The target is a FabA/FabZ beta-hydroxyacyl-(acyl-carrier-protein) dehydratase from Flavobacteriia, a type of enzyme used in fatty acid synthesis. Its site combines a helix, a neighbouring strand and the loops around them.

Target sequence: MLISKENITSIIPQRAPFVMIDSLLDANETGFNTEFKITADNLFLDNGILSESSLIENIAQTCAAGFGYLNSLIEGGEPKLGFIGAVTQVQVIESAKLNDVIETAVQILSTFDTIHLVEGTAKSNGTVLLSCQMKIVLA

Starting design, an 80-residue helical minibinder: DEEREELQEEFEEALDDRDVKALAKASKKMSKYLKRYNDEYFTLFARILANVFAFGETVDEQIDNAKESLEEFFAELESQ

A model of the two together, with the target as the first chain:
């Protein structure tokens, strides 16, 4: 574990109630891993189920945390500002539910200057829930 | 058409009120509708939401950053 739930806001700009990751488990030049438990106070639950867009949000915040952590090693601590230029190849397999623990992996596929193409996969209990690709543009 | 108008109105009202819980709920309903309607519009909407929620610093800033993009998105959707 690199960054705990108590410290996650040190490397991402999101704040309660919009935080959709708990902890950063791993981050390096090839990818990132996060963990997130869905609790009853989650804003995006409806009748115990998260929408598919909420998993895309989880993947996006995983990117923010991973790049923010790597930047903190070089620059001494501020999160990089960035944006998502594209979301593509969205494959929805199953919905996330209350009490699920979402394990998200982001793989960096290529990098050109400040633009990173990544592939994100959100899983629960070994089952893929959603995968997509994103272009992440860093400042 | 009638379902889209109701969902869009709910979403825009939540934005105008800066009601975070209402916005999250309206976002989920609109995303579900768009998924049934057209995967391309679902993906565009999801990208806009992810940019709003993933990279903003405050609730007010996140909502303000979204308004222009969402206005353009809904204008395009209405033209369909």

The target's helix runs through Glu52, Ser53, Ile56 and Glu57, its strand spans Phe83 to Thr88, and its loops contribute Gln14, Phe18, Leu43, Phe44 and Asp46. All structures and binding outcomes here are computer predictions, not measurements. Each design is made from and compared with the incumbent, the best design so far. Replacements are always in the binder.

The first design is Arg47Gln, in the binder's third helix. Arg47 lies against target Ile84, Ala86 and Val87 and hydrogen bonds to the Gly85 backbone. Predicted binding is about the same, so the starting design stays. Glutamine keeps Ala86 and Val87 and bonds to the Val87 backbone instead, suggesting that one polar link to the strand can substitute for another.

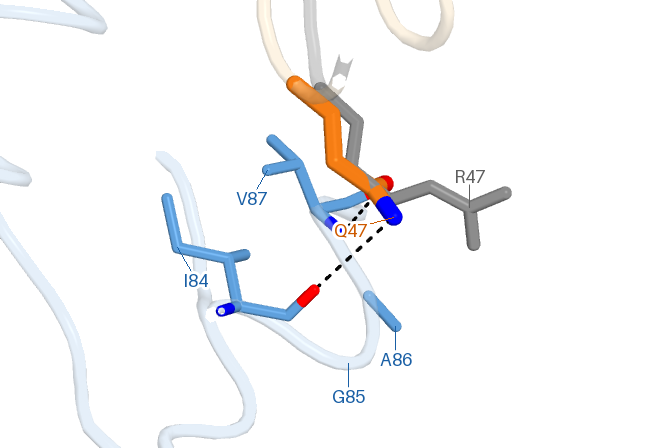
Arg47Gln beside target Ile84 to Val87, with the old side chain gray, the new one orange and target residues blue. Each close-up shows one of several predicted models, with close polar atoms joined by dashes; the text counts only contacts that most of the models share.

Phe42Ile/Asn51Pro/Ala54Asn alters three positions along that helix. Phe42 rests on target Ile56, Asn51 touches Ile84 and bonds to its backbone, and the backbone of Ala54 bonds to Gln14. This design is expected to be a weaker binder and is dropped. It cannot be placed reliably on the target. Proline disrupts helices and cannot reproduce asparagine's hydrogen bond, but the blame cannot be assigned to one replacement.

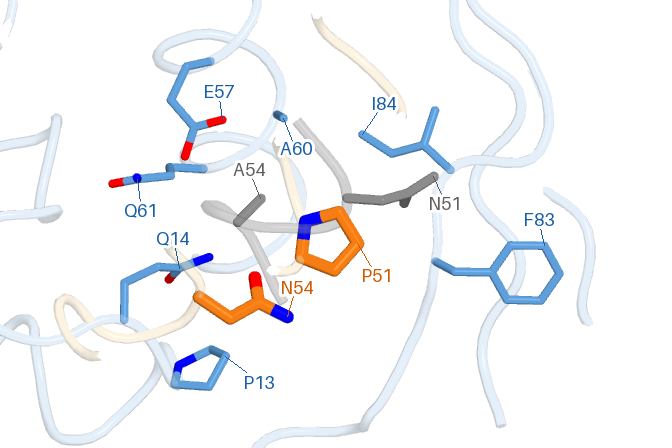
Ala54Asn and Asn51Pro laid onto the earlier pose, near target Pro13, Gln14, Phe83 and Ile84.

Ala50Asp replaces a small third-helix residue that only grazes target Glu57, Ala60 and Ile84. A weaker binder is expected, and the incumbent stands. The prediction finds no dependable arrangement for the pair, plausibly because a carboxylate is unwelcome between hydrophobic side chains and the like charge of Glu57.

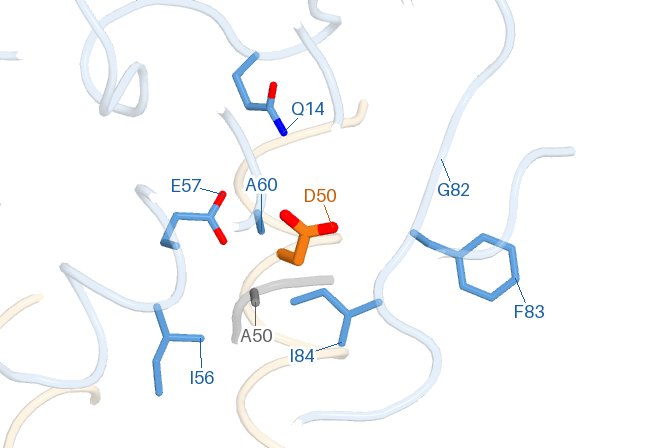
Ala50Asp near target Ile56, Glu57, Ala60 and Ile84.

Ala54Leu enlarges the residue whose backbone bonds to target Gln14. The design is expected to bind about as well as the incumbent and is not adopted. Leucine brushes Pro13, Gln14 and Gly82 to Ile84, while binder Phe53 gains contact with target Phe44. There appears to be room for the bulk, but little for it to grip.

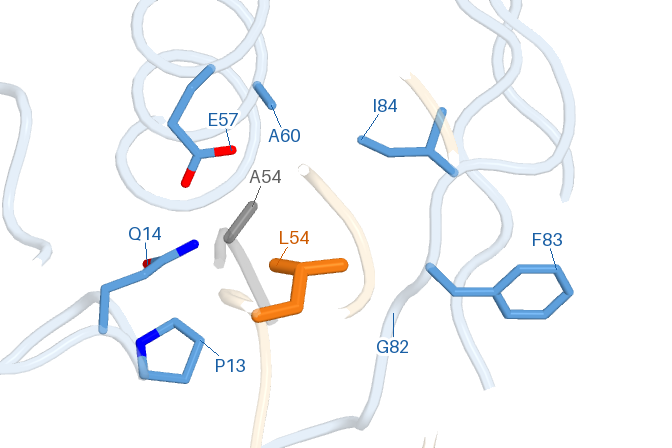
Ala54Leu among target Pro13, Gln14, Gly82, Phe83 and Ile84.

In Leu49Tyr, the outgoing third-helix leucine makes only glancing contact with target Glu57. The result is expected to be a weaker binder, so leucine stays. The modelled complex is too uncertain to give new contacts, though a rigid, larger ring may not fit between the proteins.

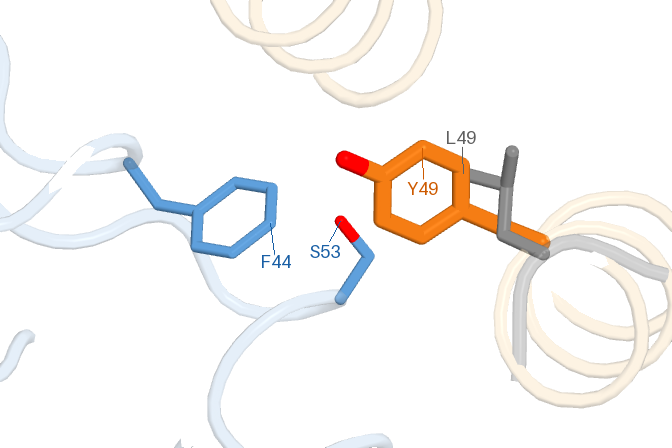
Leu49Tyr near target Phe44 and Ser53.

Phe55Lys falls in the loop after the third helix, where phenylalanine lies against target Gly82, Phe83 and Ile84. This design is expected to be a much stronger binder and becomes the incumbent. Lysine has no lasting target contact, but binder Arg47 now lies against Gly85 and binder Phe53 against Phe44. Removing the ring may let the helix settle better, so a hydrophobic contact is not necessarily a helpful one.

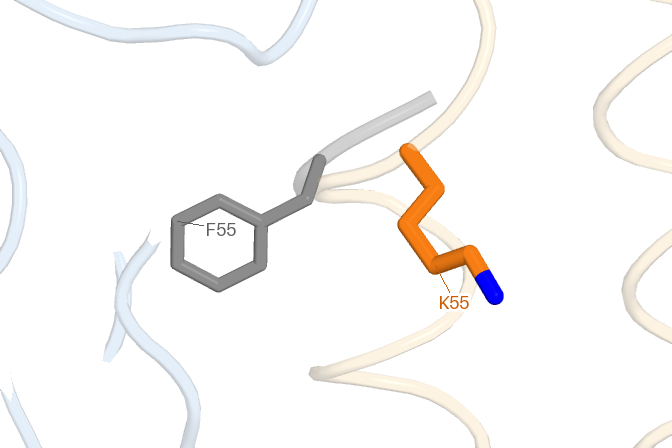
Phe55Lys, with the old binder laid onto the new pose and no target residue near enough to draw.

Next is Arg47Ile. In this incumbent, Arg47 runs along target Ile84 to Val87 and bonds to the Ile84 and Gly85 backbones. A much weaker binder is expected, and arginine is retained. Isoleucine touches Ile84, Ala86 and Val87, but its side chain cannot hydrogen bond. Binder Lys28 gains a bond to the Ile49 backbone, while binder Thr43 loses Val90 and Phe53 loses Glu57. Since glutamine was tolerated, the strand seems to prefer a flexible side chain with a polar tip.

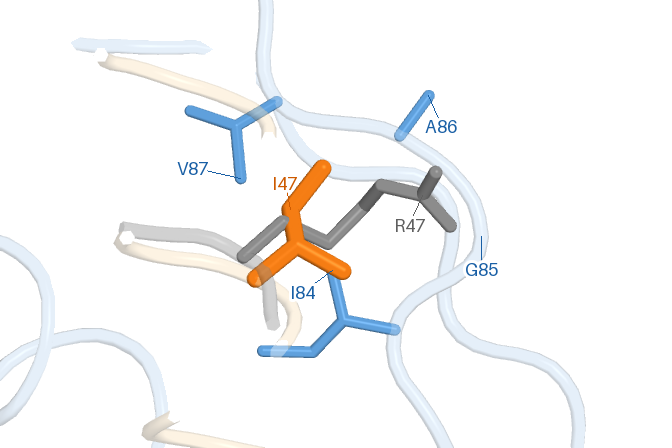
Arg47Ile against target Ile84, Gly85, Ala86 and Val87.

Ala24Val/Leu44Ala/Arg47Ile combines that replacement with two others. Ala24, in the second helix, touches target Leu43 and Phe44, Leu44 has no steady partner on the target, and Arg47 holds the strand as before. The combination is expected to be a much weaker binder and is set aside. Valine keeps alanine's partners, Ala44 stays clear of the target, and Ile47 again lacks the backbone bonds. Binder Lys32 gains a salt bridge to Asp46, but contacts with target Ser51, Val90 and Phe18 are lost. Arg47Ile could account for this alone, leaving the other replacements unjudged.

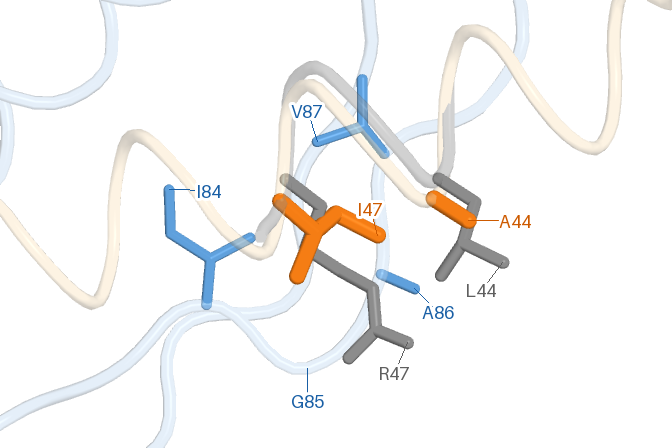
Arg47Ile and Leu44Ala, with target Ile84 to Val87.

Ala46Met lengthens a third-helix residue that sits directly against target Ile56. The prediction is for a much weaker binder, so alanine remains. No trustworthy pose emerges. The helices probably approach too closely here to admit methionine.

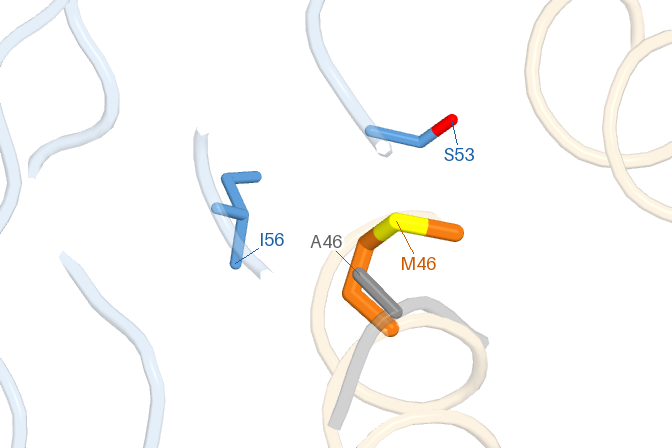
Ala46Met facing target Ser53 and Ile56.

Asn51Asp swaps an amide for a carboxylate where the binder touches target Ile84 and bonds to its backbone. This design is expected to be a much weaker binder and is discarded. Its position on the target is unresolved. Aspartate has nearly the same shape but cannot donate a side-chain hydrogen bond, and it would face a backbone carbonyl with a negative charge, a likely cause.

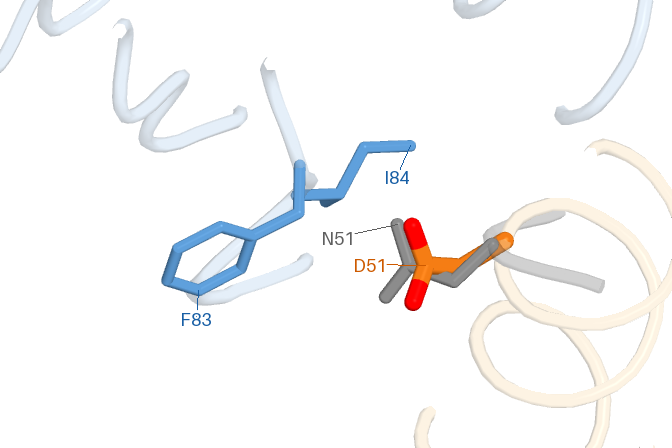
Asn51Asp laid onto the earlier pose, beside target Phe83 and Ile84.

Lys32Arg/Asn51Asp/Phe53Met follows. Lys32, in the second helix, has no persistent target contact, Asn51 bonds to Ile84, and Phe53 meets target Phe18, Phe44 and Glu57. Again a much weaker binder is expected, and the incumbent holds. The complex cannot be modelled with confidence, as with Asn51Asp alone, so little is learned about the other two replacements.

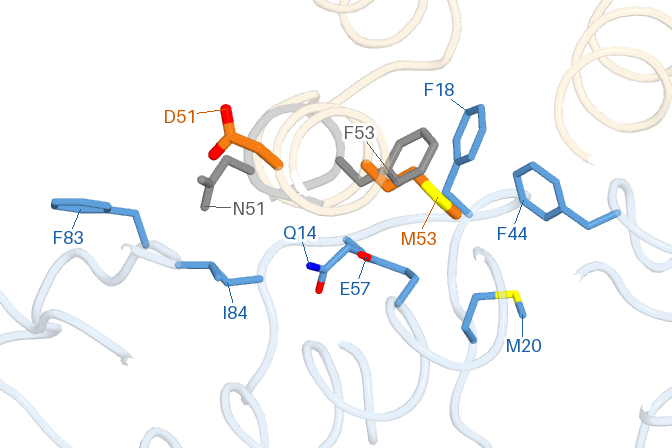
Phe53Met and Asn51Asp near target Gln14, Phe18, Phe44, Glu57 and Ile84.

Lys35Arg/Thr43Arg/Phe53Ile spans the second and third helices. Lys35 skims target Val92, Thr43 touches Val90, and Phe53 meets Phe18, Phe44 and Glu57. The design is expected to be a stronger binder, and all three replacements carry forward. Arg35 reaches Glu52 and Val92, while Arg43 lies along Val87, Thr88 and Val90 and bonds to the Val87 backbone. Ile53 keeps Phe18 and Glu57 and trades Phe44 for Gln14. Binder Lys28 also gains bonds to the Asp46 and Ile49 backbones. Arginine's reach and hydrogen-bonding tip plausibly suit this acidic patch and strand, but no replacement can be credited separately.

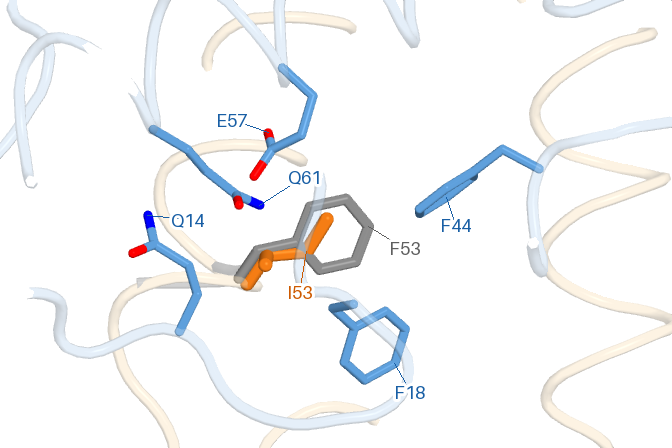
Phe53Ile among target Gln14, Phe18, Phe44, Glu57 and Gln61.

Leu44Ala, now on its own, trims a third-helix residue with no steady target contact. It is expected to give a stronger binder and joins the incumbent. Alanine also stays off the target, and binder Arg47 loses its bond to the Gly85 backbone, so the contacts do not explain the gain. An effect on the binder's own helix is possible.

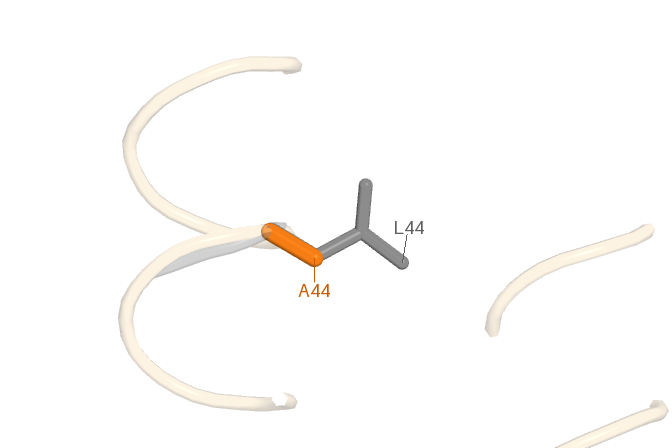
Leu44Ala, with no target residue near enough to draw.

Ile48Gln changes another third-helix residue that makes no lasting contact with the target. This one is expected to be a much weaker binder, and isoleucine stays. Glutamine finds no partner there either, so the interface offers no explanation. Isoleucine may support the binder's hydrophobic core in a way a polar amide cannot.

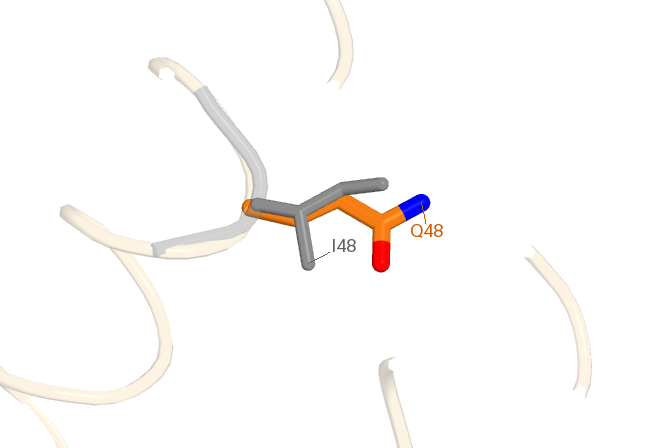
Ile48Gln, with no target residue close enough to show.

Arg47Ile returns on the current incumbent, in which Arg47 rests against target Ile84, Gly85 and Ala86 without a steady hydrogen bond. The expectation is a weaker binder, and arginine is kept. Isoleucine exchanges Gly85 for Val87, and binder Arg43 loses Thr88. Hydrogen bonding is therefore unlikely to be the whole story, as a short, branched side chain may also fit the strand less well.

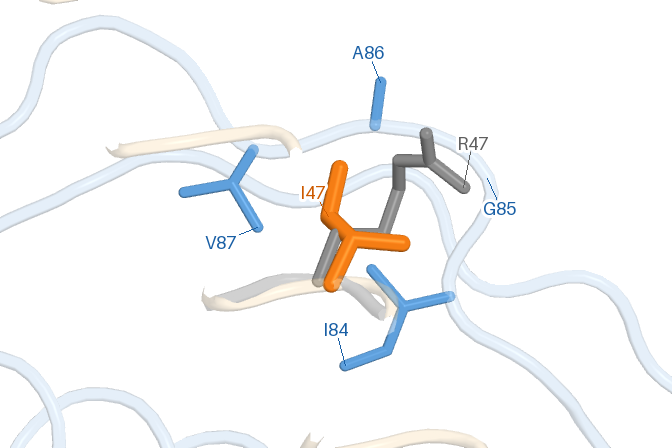
Arg47Ile alongside target Ile84 to Val87.

Ser31Arg replaces a small second-helix residue that lightly touches target Ser53. A much weaker binder is expected, leaving the incumbent in place. No reliable pose is found, perhaps because arginine has too little room against the start of the target's helix, despite the nearby acidic Glu52.

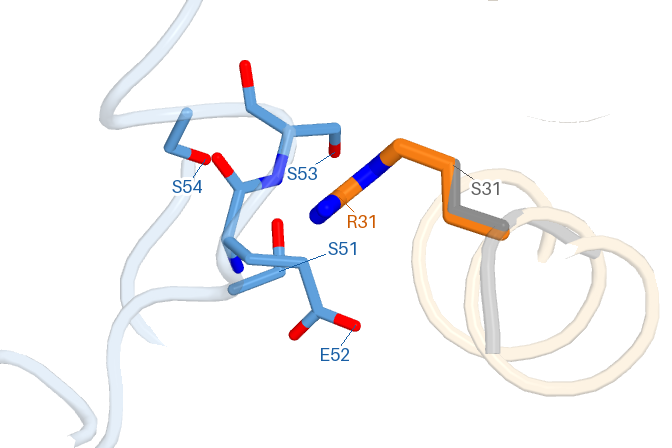
Ser31Arg laid onto the earlier pose, near target Ser51, Glu52, Ser53 and Ser54.

Ala54Asn is tested alone, at a point where alanine just brushes target Pro13 and Gln14. The design is expected to be a much weaker binder and is not kept. Asparagine hydrogen bonds to Gln14 and binder Ala24 gains target Phe44, so the contacts do not account for the loss. Leucine was tolerated in the starting design, which points to polarity or poorer helix formation more than size.

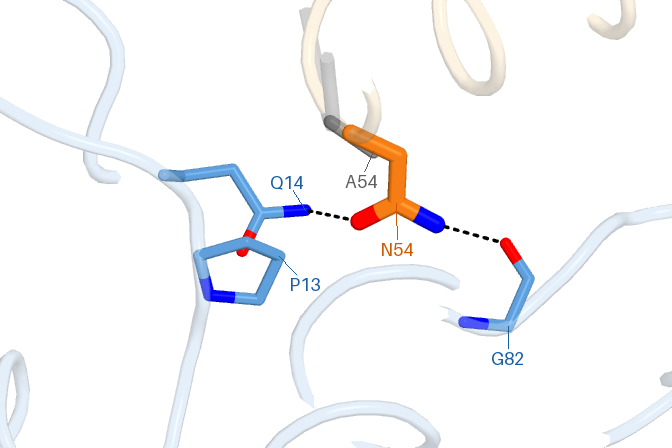
Ala54Asn beside target Pro13, Gln14 and Gly82.

The best design overall carries Lys35Arg/Thr43Arg/Leu44Ala/Phe53Ile/Phe55Lys. It is expected to be a much stronger binder than the starting design, and its interface is predicted with confidence.

Final sequence: DEEREELQEEFEEALDDRDVKALAKASKKMSKYLRRYNDEYFRAFARILANVIAKGETVDEQIDNAKESLEEFFAELESQ

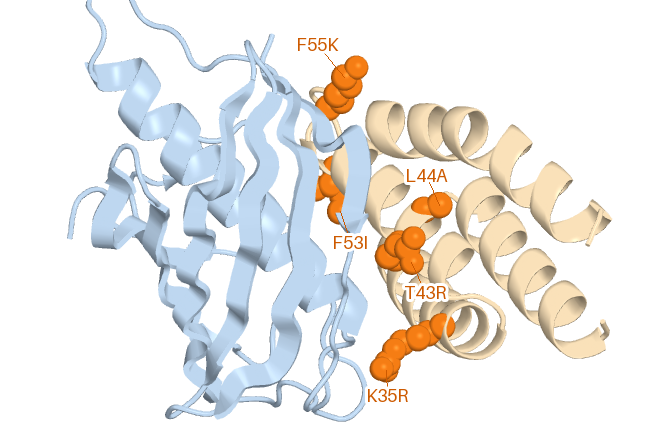
The whole final complex, with the target pale blue, the binder pale orange and side chains that differ from the start as orange spheres.

Along the target's strand, the predictions favor polar side chains able to donate hydrogen bonds: binder Asn51 at the Ile84 backbone, Arg43 at the Val87 backbone, and a long, flexible residue such as Arg47 lying between them. Against the target's helix they favor small residues at binder positions 31, 46 and 50, with Phe42 covering Ile56. Binder Val20, Ala24 and Ile53 provide hydrophobic contact with the target's Phe18 and Leu43 loops, joined by Gln62 at Phe18. Basic residues complete the modelled interface, with Lys28 bonding to the Asp46 and Ile49 backbones and Arg35 forming a salt bridge to Glu52, although neither was changed in isolation.

Off the interface, the predictions favor lysine over phenylalanine at binder position 55, alanine over leucine at 44, and keeping Ile48. They disfavor aspartate at 50 or 51, isoleucine at 47, asparagine at 54, and the larger side chains tried at 31, 46 and 49.